Interviewer: The target is a death-on-curing family toxin from a type II toxin-antitoxin system in Nocardia. Which part of its surface does this 85-residue minibinder cover?

Designer: A mostly helical patch, with hydrophobic side chains bordered by charged ones. Every structure and binding effect we discuss is computed, not measured.

Interviewer: The target sequence is: MTEYLTVGDLLKVNAAVLGAEWPAIRDAGLVAAAAARPAATVFGEDAYPDLAGKVAAMMHSLVRSHPFLDGNKRTGWVAARLLARLNDHTIALTENEAFDLVVELAAVDTEVPALAKRLKVEPIT

The binder starts as: MSEEERRRIIREATRIFLEAGGSGNIFVTFPRISRVLREAGVITPEQTYDFFLRFIDIVFLLDDNDDDDAEEQLERFFERVFESQ

The two are predicted to dock like this:
């Protein structure tokens, strides 16, 4: 059974990446949408049936929809790592590869399936 | 900063982590530990994100290695944070 991050978890990640006591919320509805996206269904079927797609979908929303006033890229990356880890997976990217991927995603919309492949979400062995 | 004060800060950060139930509660331990380090001048607000990433890494490492001495590994981790200044 897949475990998911909550809205509260995303708020705590944003505060942490900013080094702040409180998250820098721009649009609470967009935070909620990002938290809900991994479990989304279309006509009763998972929109993202595997974990890589689920992680990619959440990260995509955090980076692209700008739910926070600041730290959306950093929040997106950390949240992706935490969601993968919560489900006994890791993101097999170096720090430099992750930085380049997040910066690219912020500048040019990458579709979720392509993003999922680039994230290299892999089981922890 | 004196060696005695350095050791006190490292022990306090380690104690916070261990008393909160170990690696499983990063959202409880990180705010408390980062506050201790910032108030002591060990990290700046600008350094908090880099510290958070490194903290996540040690938490995952401890979670993966049940046989290792978590207290000793945490103290070594915090020593390296001081050395990064």
């Amino acid at each position: 059974m897949t475990e998911y991050l909550t809205v509260g978890d995303l708020l705590k990640v944003n505060a942490a990446v900013l080094g702040a006591e409180w998250p820098a919320i721009r649009d609470a509805g967009l935070v909620a949408a990002a938290a809900a996206r991994p479990a989304a269904t279309v006509f009763g079927e998972d929109a993202y049936p595997d974990l890589a797609g689920k992680v990619a979908a959440m990260m995509h929303s955090l980076v692209r929809s700008h739910p926070f006033l600041d730290g959306n890229k950093r929040t997106g990356w950390v949240a992706a790592r935490l969601l993968a880890r919560l489900n006994d997976h890791t993101i097999a990217l170096t720090e430099n590869e992750a930085f380049d991927l997040v910066v690219e995603l912020a500048a040019v919309d990458t579709e979720v399936p392509a993003l999922a492949k680039r994230l290299k979400v892999e089981p922890i062995t | 900063m004196s060696e005695e004060e350095r050791r006190r800060i490292i022990r306090e950060a380690t104690r916070i982590f261990l008393e909160a139930g170990g690696s499983g509660n990063i959202f409880v331990t990180f705010p408390r530990i980062s506050r201790v380090l910032r108030e002591a001048g060990v990290i700046t607000p600008e350094q908090t994100y880099d510290f958070f990433l490194r903290f996540i890494d040690i938490v995952f490492l401890l979670d993966d290695n049940d046989d290792d001495d978590a207290e000793e590994q945490l103290e070594r981790f915090f020593e390296r944070v001081f050395e990064s200044q």

How do they meet?

Designer: The target's Val13, Ala16, Val17, Val78 and Leu82 form the nonpolar area, with Asp9, Lys12, Arg74, Arg81 and Arg85 around it. The binder covers it with Phe27 and Phe30 from its second helix and Tyr49, Phe52 and Phe60 from its third. Binder Asp57 pairs with target Arg81, and binder Asp63 and Asp64 with target Arg85. Each variant is compared with the working design, meaning the best so far, and every replacement is in the binder.

Interviewer: What does p.Phe30Val do?

Designer: It is predicted to impair binding. Phe30, in the second helix, rests against target Ala16, whereas the valine variant has no reliable placement on the target. Alanine offers only a methyl group, so a short, branched side chain may not reach far enough to cover it.

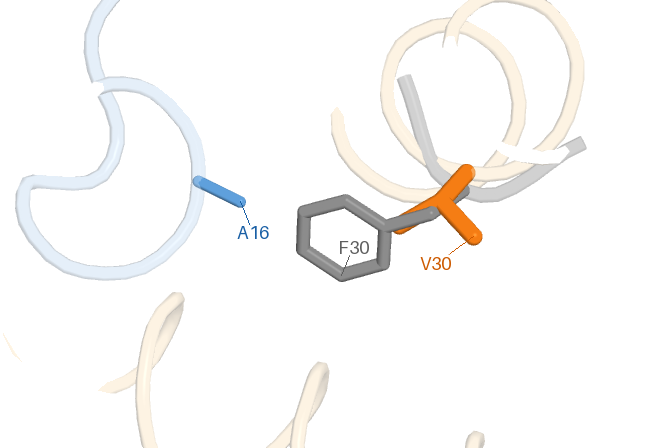
The p.Phe30Val variant is laid onto the earlier pose by target Ala16, with the old side chain gray, the new one orange and target residues blue. Dashes in these pictures mark polar contacts in a single prediction; the text counts only contacts that most of the models share.

Interviewer: And p.Phe30Leu/p.Leu53Arg?

Designer: This variant is predicted to bind more weakly, and its pose is uncertain. It removes the ring over target Ala16, while in the third helix it replaces a leucine that only grazes target Val78, Arg81 and Glu95. Arginine there might pair with Glu95 or be repelled by Arg81. I cannot separate the two replacements.

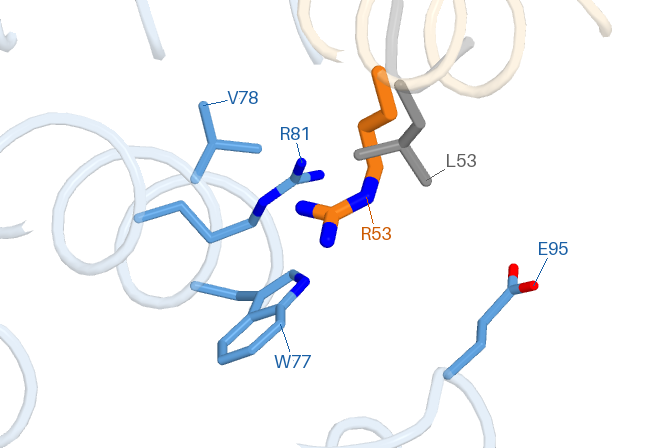
The p.Leu53Arg replacement is overlaid on the earlier pose, with target Trp77, Val78, Arg81 and Glu95.

Interviewer: How does p.Phe27Met/p.Tyr49Arg fare?

Designer: Weaker binding is predicted. In the working design, Phe27 lies against target Asp9, Lys12, Val13 and Leu82, and Tyr49 against target Val17 and Arg74. The variant gives no dependable new contacts to inspect. Methionine stays nonpolar but is more flexible, and arginine brings a positive charge near Arg74. Either could contribute.

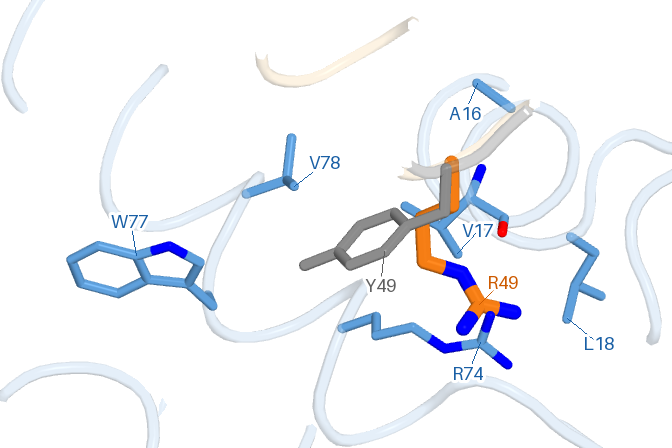
An overlay on the earlier pose shows p.Tyr49Arg among target Ala16, Val17, Leu18, Arg74, Trp77 and Val78.

Interviewer: What about p.Tyr49His?

Designer: That replacement is predicted to impair binding, and no trustworthy pose emerges. Histidine keeps an aromatic ring, but a smaller, more polar one. My inference is that it covers target Val17 and the side chain of Arg74 less well than tyrosine does.

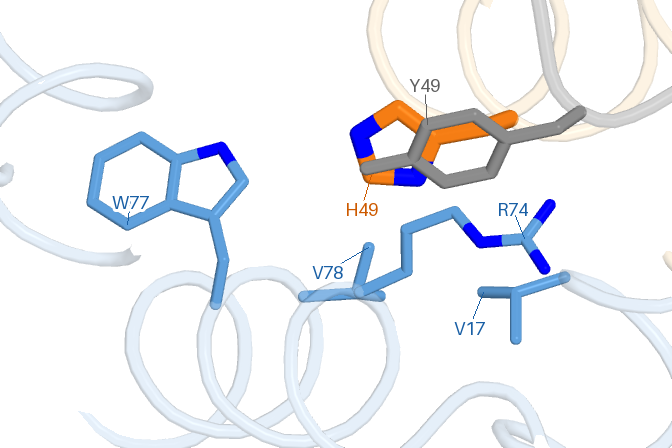
The p.Tyr49His replacement appears with target Val17, Arg74, Trp77 and Val78.

Interviewer: What happens with p.Leu53Phe?

Designer: The variant is predicted to bind more weakly. Leu53 makes only glancing contact with target Val78, Arg81 and Glu95, and with phenylalanine the binder's position becomes uncertain. A rigid ring may fit this partly charged spot poorly. Light contact need not mean there is room for more bulk.

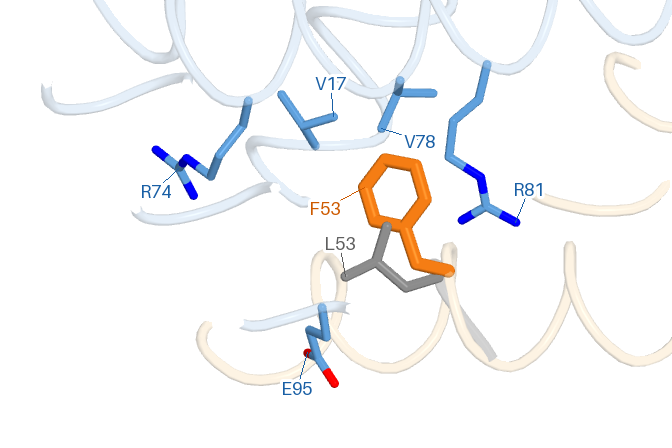
Laid onto the earlier pose, p.Leu53Phe is drawn with target Val17, Arg74, Val78, Arg81 and Glu95.

Interviewer: And p.Phe30Tyr?

Designer: It is predicted to bind much more tightly, and it becomes the working design. Tyr30 rests on target Ala16 just as phenylalanine does, so the contacts do not explain the gain. Tyrosine keeps the ring that valine lacks and adds a hydroxyl, which might suit a partly exposed position, but no new hydrogen bond to the target appears.

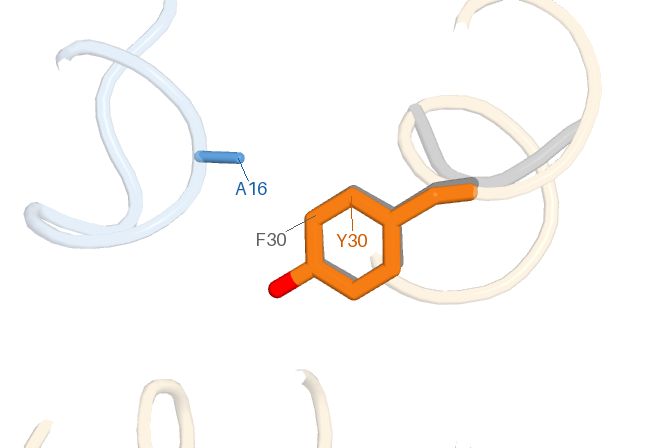
The p.Phe30Tyr replacement is shown beside target Ala16.

Interviewer: With Tyr30 in place, what does p.Tyr49Glu/p.Phe52Val do?

Designer: The pair is predicted to impair binding severely. In the working design, Tyr49 touches target Val17, Arg74 and Val78, and Phe52, a helical turn away, covers Ala16, Val17 and Val78. The variant loses both rings and has no well-defined pose. Glutamate could in principle pair with Arg74, but stripping so much cover from the target's valines plausibly costs more.

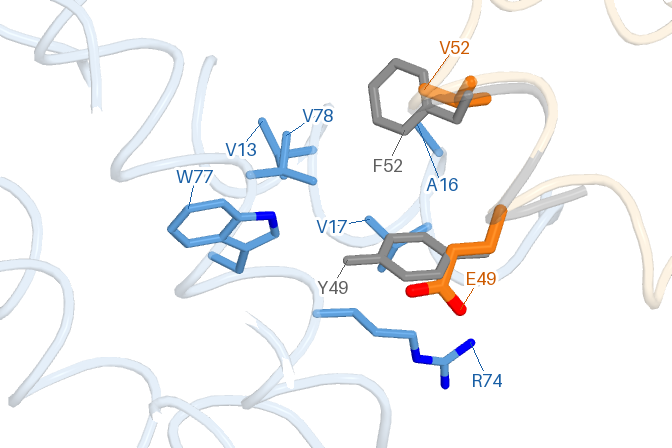
Both p.Tyr49Glu and p.Phe52Val are overlaid on the earlier pose, with target Val13, Ala16, Val17, Arg74, Trp77 and Val78.

Interviewer: How about p.Phe52Val/p.Asp57Trp?

Designer: Much weaker binding is predicted, again without a reliable pose. Besides shrinking the ring over target Ala16, Val17 and Val78, it removes the charge that lets Asp57 form a salt bridge with target Arg81. Valine at 52 is common to this variant and the previous one, which makes it a suspect, but it never appears alone.

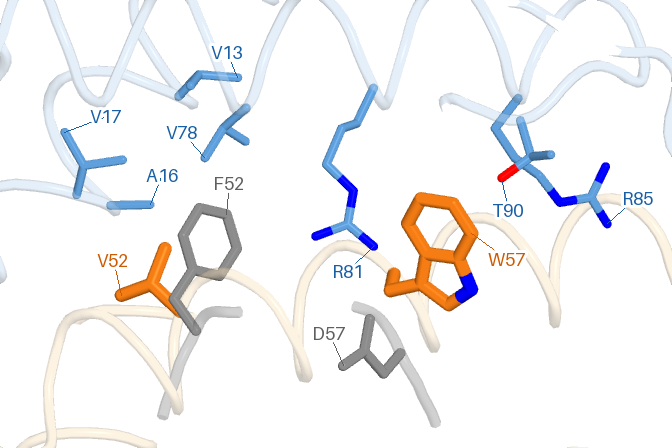
The p.Phe52Val/p.Asp57Trp pair appears with target Val13, Ala16, Val17, Val78, Arg81, Arg85 and Thr90.

Interviewer: What comes of p.Arg38Ile/p.Phe60Ser?

Designer: This variant is predicted to bind far more weakly, and its placement is unresolved. Arg38, in the second helix, hydrogen-bonds to the backbone of target Gly19 in the starting design but only brushes it in the working design. Phe60 sits against target Leu82 and Arg85, which a small, polar serine could hardly cover. I suspect that loss more, though the pair cannot establish it.

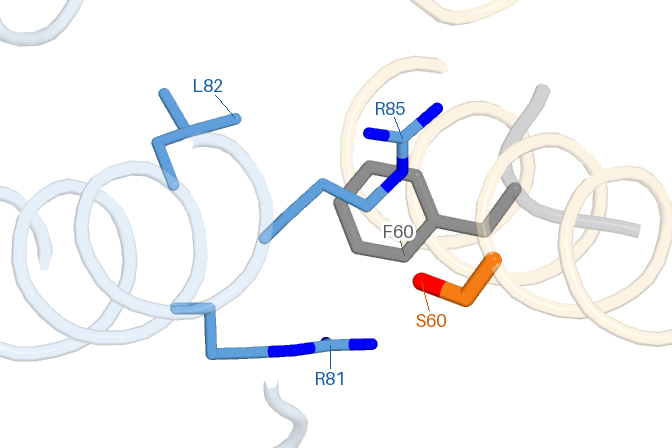
The p.Phe60Ser replacement is drawn with target Arg81, Leu82 and Arg85.

Interviewer: And p.Tyr49Phe/p.Phe60Ile?

Designer: It is predicted to impair binding greatly. Position 49 keeps its ring, which in the working design meets target Val17, Arg74 and Val78, but loses its hydroxyl. Position 60 swaps the flat ring on Leu82 and Arg85 for a branched side chain less suited to a helix. With no dependable pose, I cannot say which matters, but staying hydrophobic is apparently not enough.

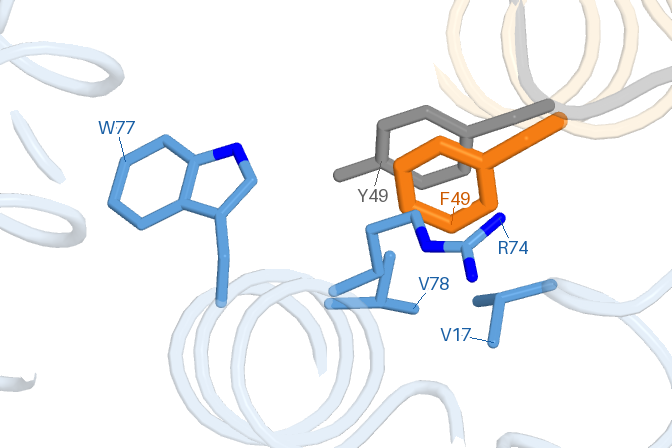
An overlay on the earlier pose shows p.Tyr49Phe with target Val17, Arg74, Trp77 and Val78.

Interviewer: What does p.Phe27Leu do?

Designer: Binding is predicted to improve greatly, so Leu27 joins Tyr30 in the working design. Phe27 contacts target Lys12, Val13 and Leu82, and leucine keeps these while also touching Asp9. Phenylalanine reaches Asp9 in the starting design too, so that contact is a thin explanation. The smaller, branched shape may simply nestle better against Val13 and Leu82.

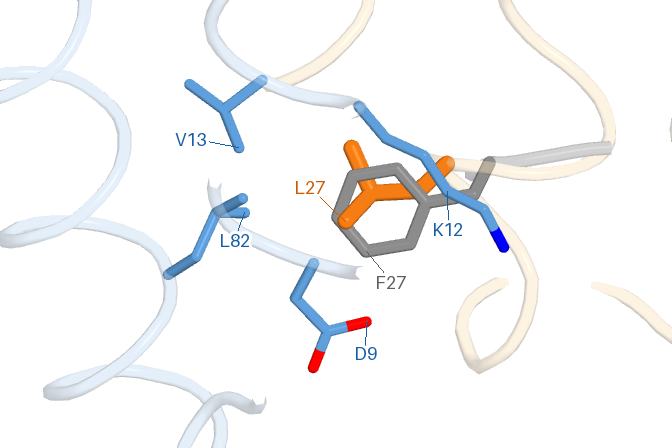
The p.Phe27Leu replacement is shown among target Asp9, Lys12, Val13 and Leu82.

Interviewer: How does p.Leu27Phe/p.Leu53Glu compare?

Designer: It is predicted to bind much more weakly. Phe27 touches the same target residues as Leu27. Where Leu53 only skims target Trp77, Val78 and Arg81, Glu53 forms a hydrogen bond to Trp77 and a salt bridge with Arg81. Elsewhere, binder Asp63 gains packing against target Arg85, while Phe60 loses a backbone hydrogen bond to it.

The new polar contacts look attractive, yet the variant also undoes a replacement that is strongly favored on its own. That reversal could account for the decline, leaving the effect of Glu53 unknown.

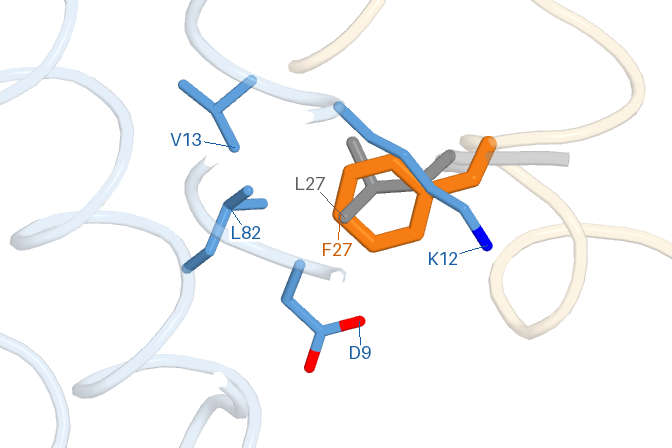
The p.Leu27Phe replacement appears with target Asp9, Lys12, Val13 and Leu82.

Interviewer: What about p.Val28Glu/p.Asp63Gln?

Designer: This variant is predicted to bind more tightly, and both replacements enter the working design. Val28, in the second helix, lightly touches target Lys12, whereas Glu28 has no lasting target contact. In the third helix, Asp63's salt bridge with target Arg85 gives way to a hydrogen bond and packing from Gln63.

Glutamine is longer and may lie along the arginine while Asp64 still supplies a negative charge. Glutamate also favors helices more than valine does, so the gain could come from either position.

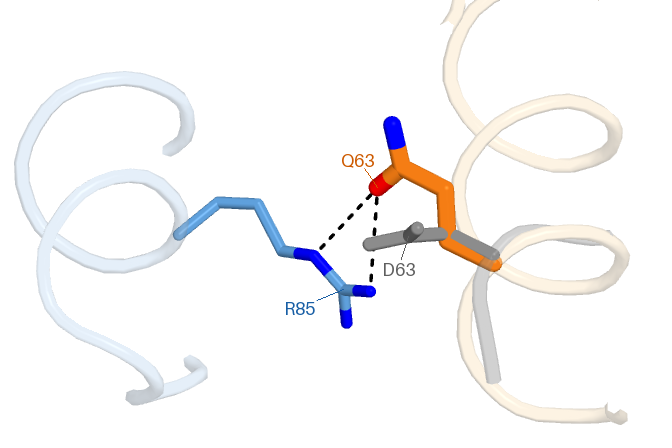
The p.Asp63Gln replacement is drawn beside target Arg85.

Interviewer: And p.Ile26Lys/p.Thr48Val?

Designer: The prediction is much weaker binding, with no reliable pose. Ile26, in the second helix, only grazes target Leu82, and Thr48, in the third, rests on Gly19 in a target loop. Lysine could bring a charge into nonpolar surroundings or disturb the binder's own packing. Valine keeps threonine's shape but drops its hydroxyl. The old contacts do not reveal which is responsible.

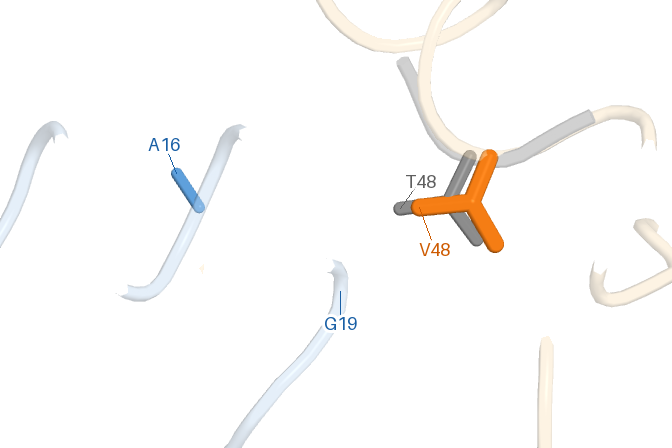
Laid onto the earlier pose, p.Thr48Val is shown with target Ala16 and Gly19.

Interviewer: What happens with p.Thr48Phe?

Designer: It is predicted to bind about as tightly as the working design, which keeps Thr48. Phenylalanine rests on target Gly19 as threonine does and finds no new partner. This position seems to tolerate bulk and to have no strict need for a hydroxyl. That turns suspicion toward Lys26 in the previous variant, without settling it.

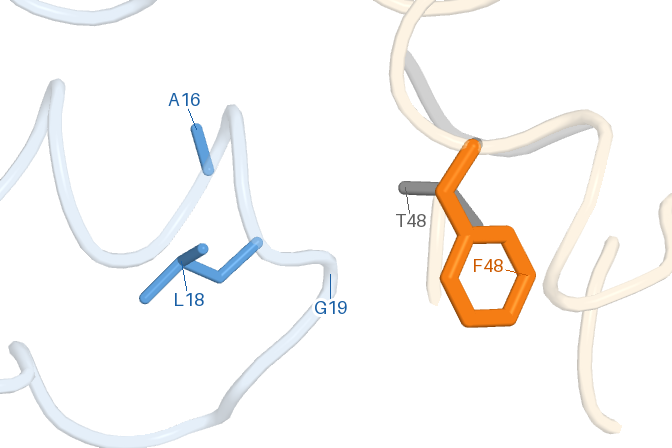
The p.Thr48Phe replacement appears with target Ala16, Leu18 and Gly19.

Interviewer: How does p.Phe60Met fare?

Designer: It is predicted to impair binding sharply. Phe60 spans target Leu82 and Arg85, but methionine retains only Arg85. Binder Ile56 also loses its packing against target Val78. I infer that the broad, rigid ring both covers Leu82 and helps seat this stretch of the third helix, which also fits the variants containing serine or isoleucine here.

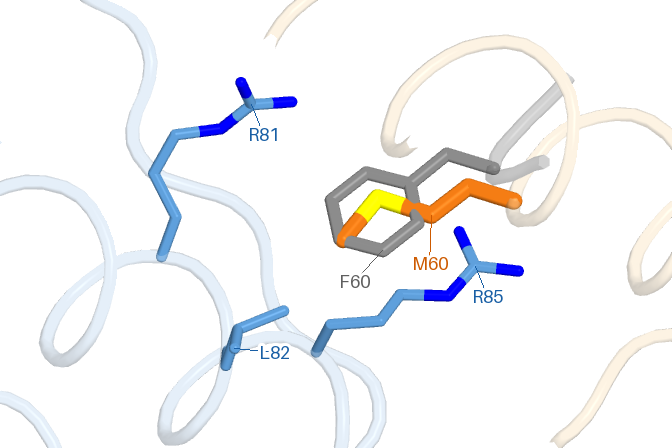
The p.Phe60Met replacement is shown with target Arg81, Leu82 and Arg85.

Interviewer: What does p.Leu27Lys/p.Arg54Tyr do?

Designer: The variant is predicted to bind far more weakly, and its pose is uncertain. Leu27 sits among target Asp9, Lys12, Val13 and Leu82. Lysine might reach Asp9, but it would also put a charge beside Lys12 and the nonpolar residues. In the third helix, tyrosine cannot keep Arg54's salt bridge with target Glu95. Both changes are plausible costs.

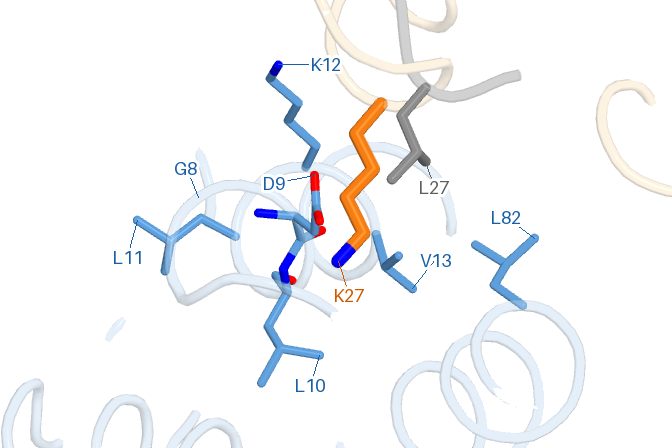
An overlay on the earlier pose shows p.Leu27Lys with target Gly8, Asp9, Leu10, Leu11, Lys12, Val13 and Leu82.

Interviewer: And p.Tyr30Leu/p.Asp64Asn?

Designer: Together they are predicted to impair binding heavily, and the binder has no dependable placement. Leucine removes the ring over target Ala16, and asparagine removes the charge that Asp64 offers target Arg85. The result is consistent with an aromatic preference at 30, although the lost salt bridge could matter too.

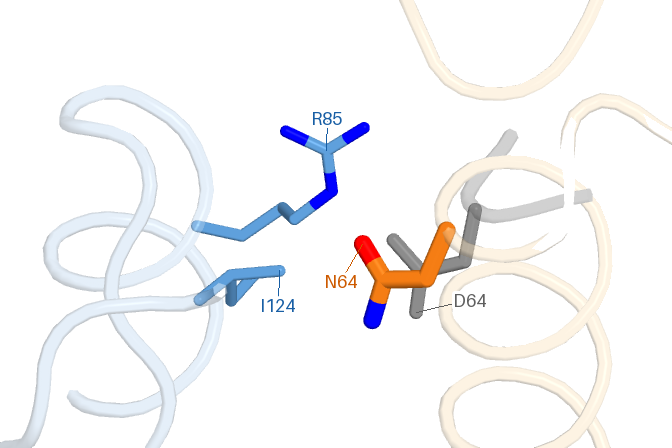
The p.Asp64Asn replacement is drawn with target Arg85 and Ile124.

Interviewer: Which design comes out best overall?

Designer: The one carrying p.Phe27Leu/p.Val28Glu/p.Phe30Tyr/p.Asp63Gln. It is predicted to bind much more tightly than the starting design, and its interface is modelled with confidence.

Its sequence is: MSEEERRRIIREATRIFLEAGGSGNILETYPRISRVLREAGVITPEQTYDFFLRFIDIVFLLQDNDDDDAEEQLERFFERVFESQ

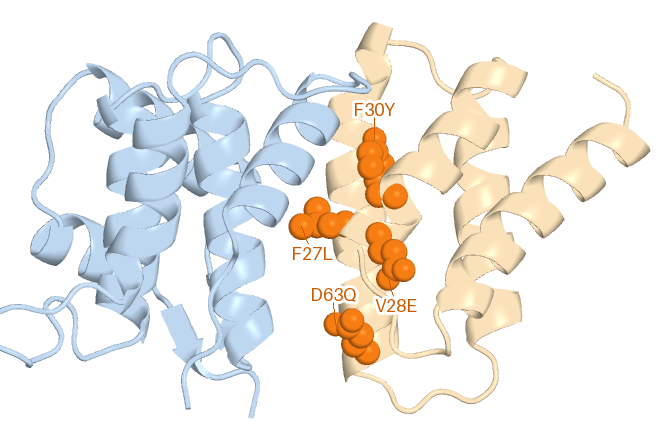
The whole final complex has the target in pale blue, the binder in pale orange and the side chains that differ from the start as orange spheres.

Interviewer: So what does this target want from a binder?

Designer: The predictions favor well-fitted cover for its nonpolar patch. Single replacements support leucine at binder position 27 against target Val13 and Leu82, tyrosine at 30 over Ala16, tyrosine at 49 by Val17 and Arg74, and phenylalanine at 60 across Leu82 and Arg85. Binder Phe52 and Ile56 complete the cover around target Val78, though neither is tested alone.

Around that patch, the favored design pairs binder Arg54 with target Glu95, Asp57 with Arg81, and both Gln63 and Asp64 with Arg85. Their individual contributions remain unresolved, and Asp57 also lies near the like charge of Glu95.

The predictions argue against shrinking the rings at 30, 49 and 60, and probably 52, against phenylalanine at 53, and more tentatively against lysine at 26 or 27. Extra bulk at 48 brings no predicted gain. What they reward most is a modest change of shape or polarity at a position already touching the target.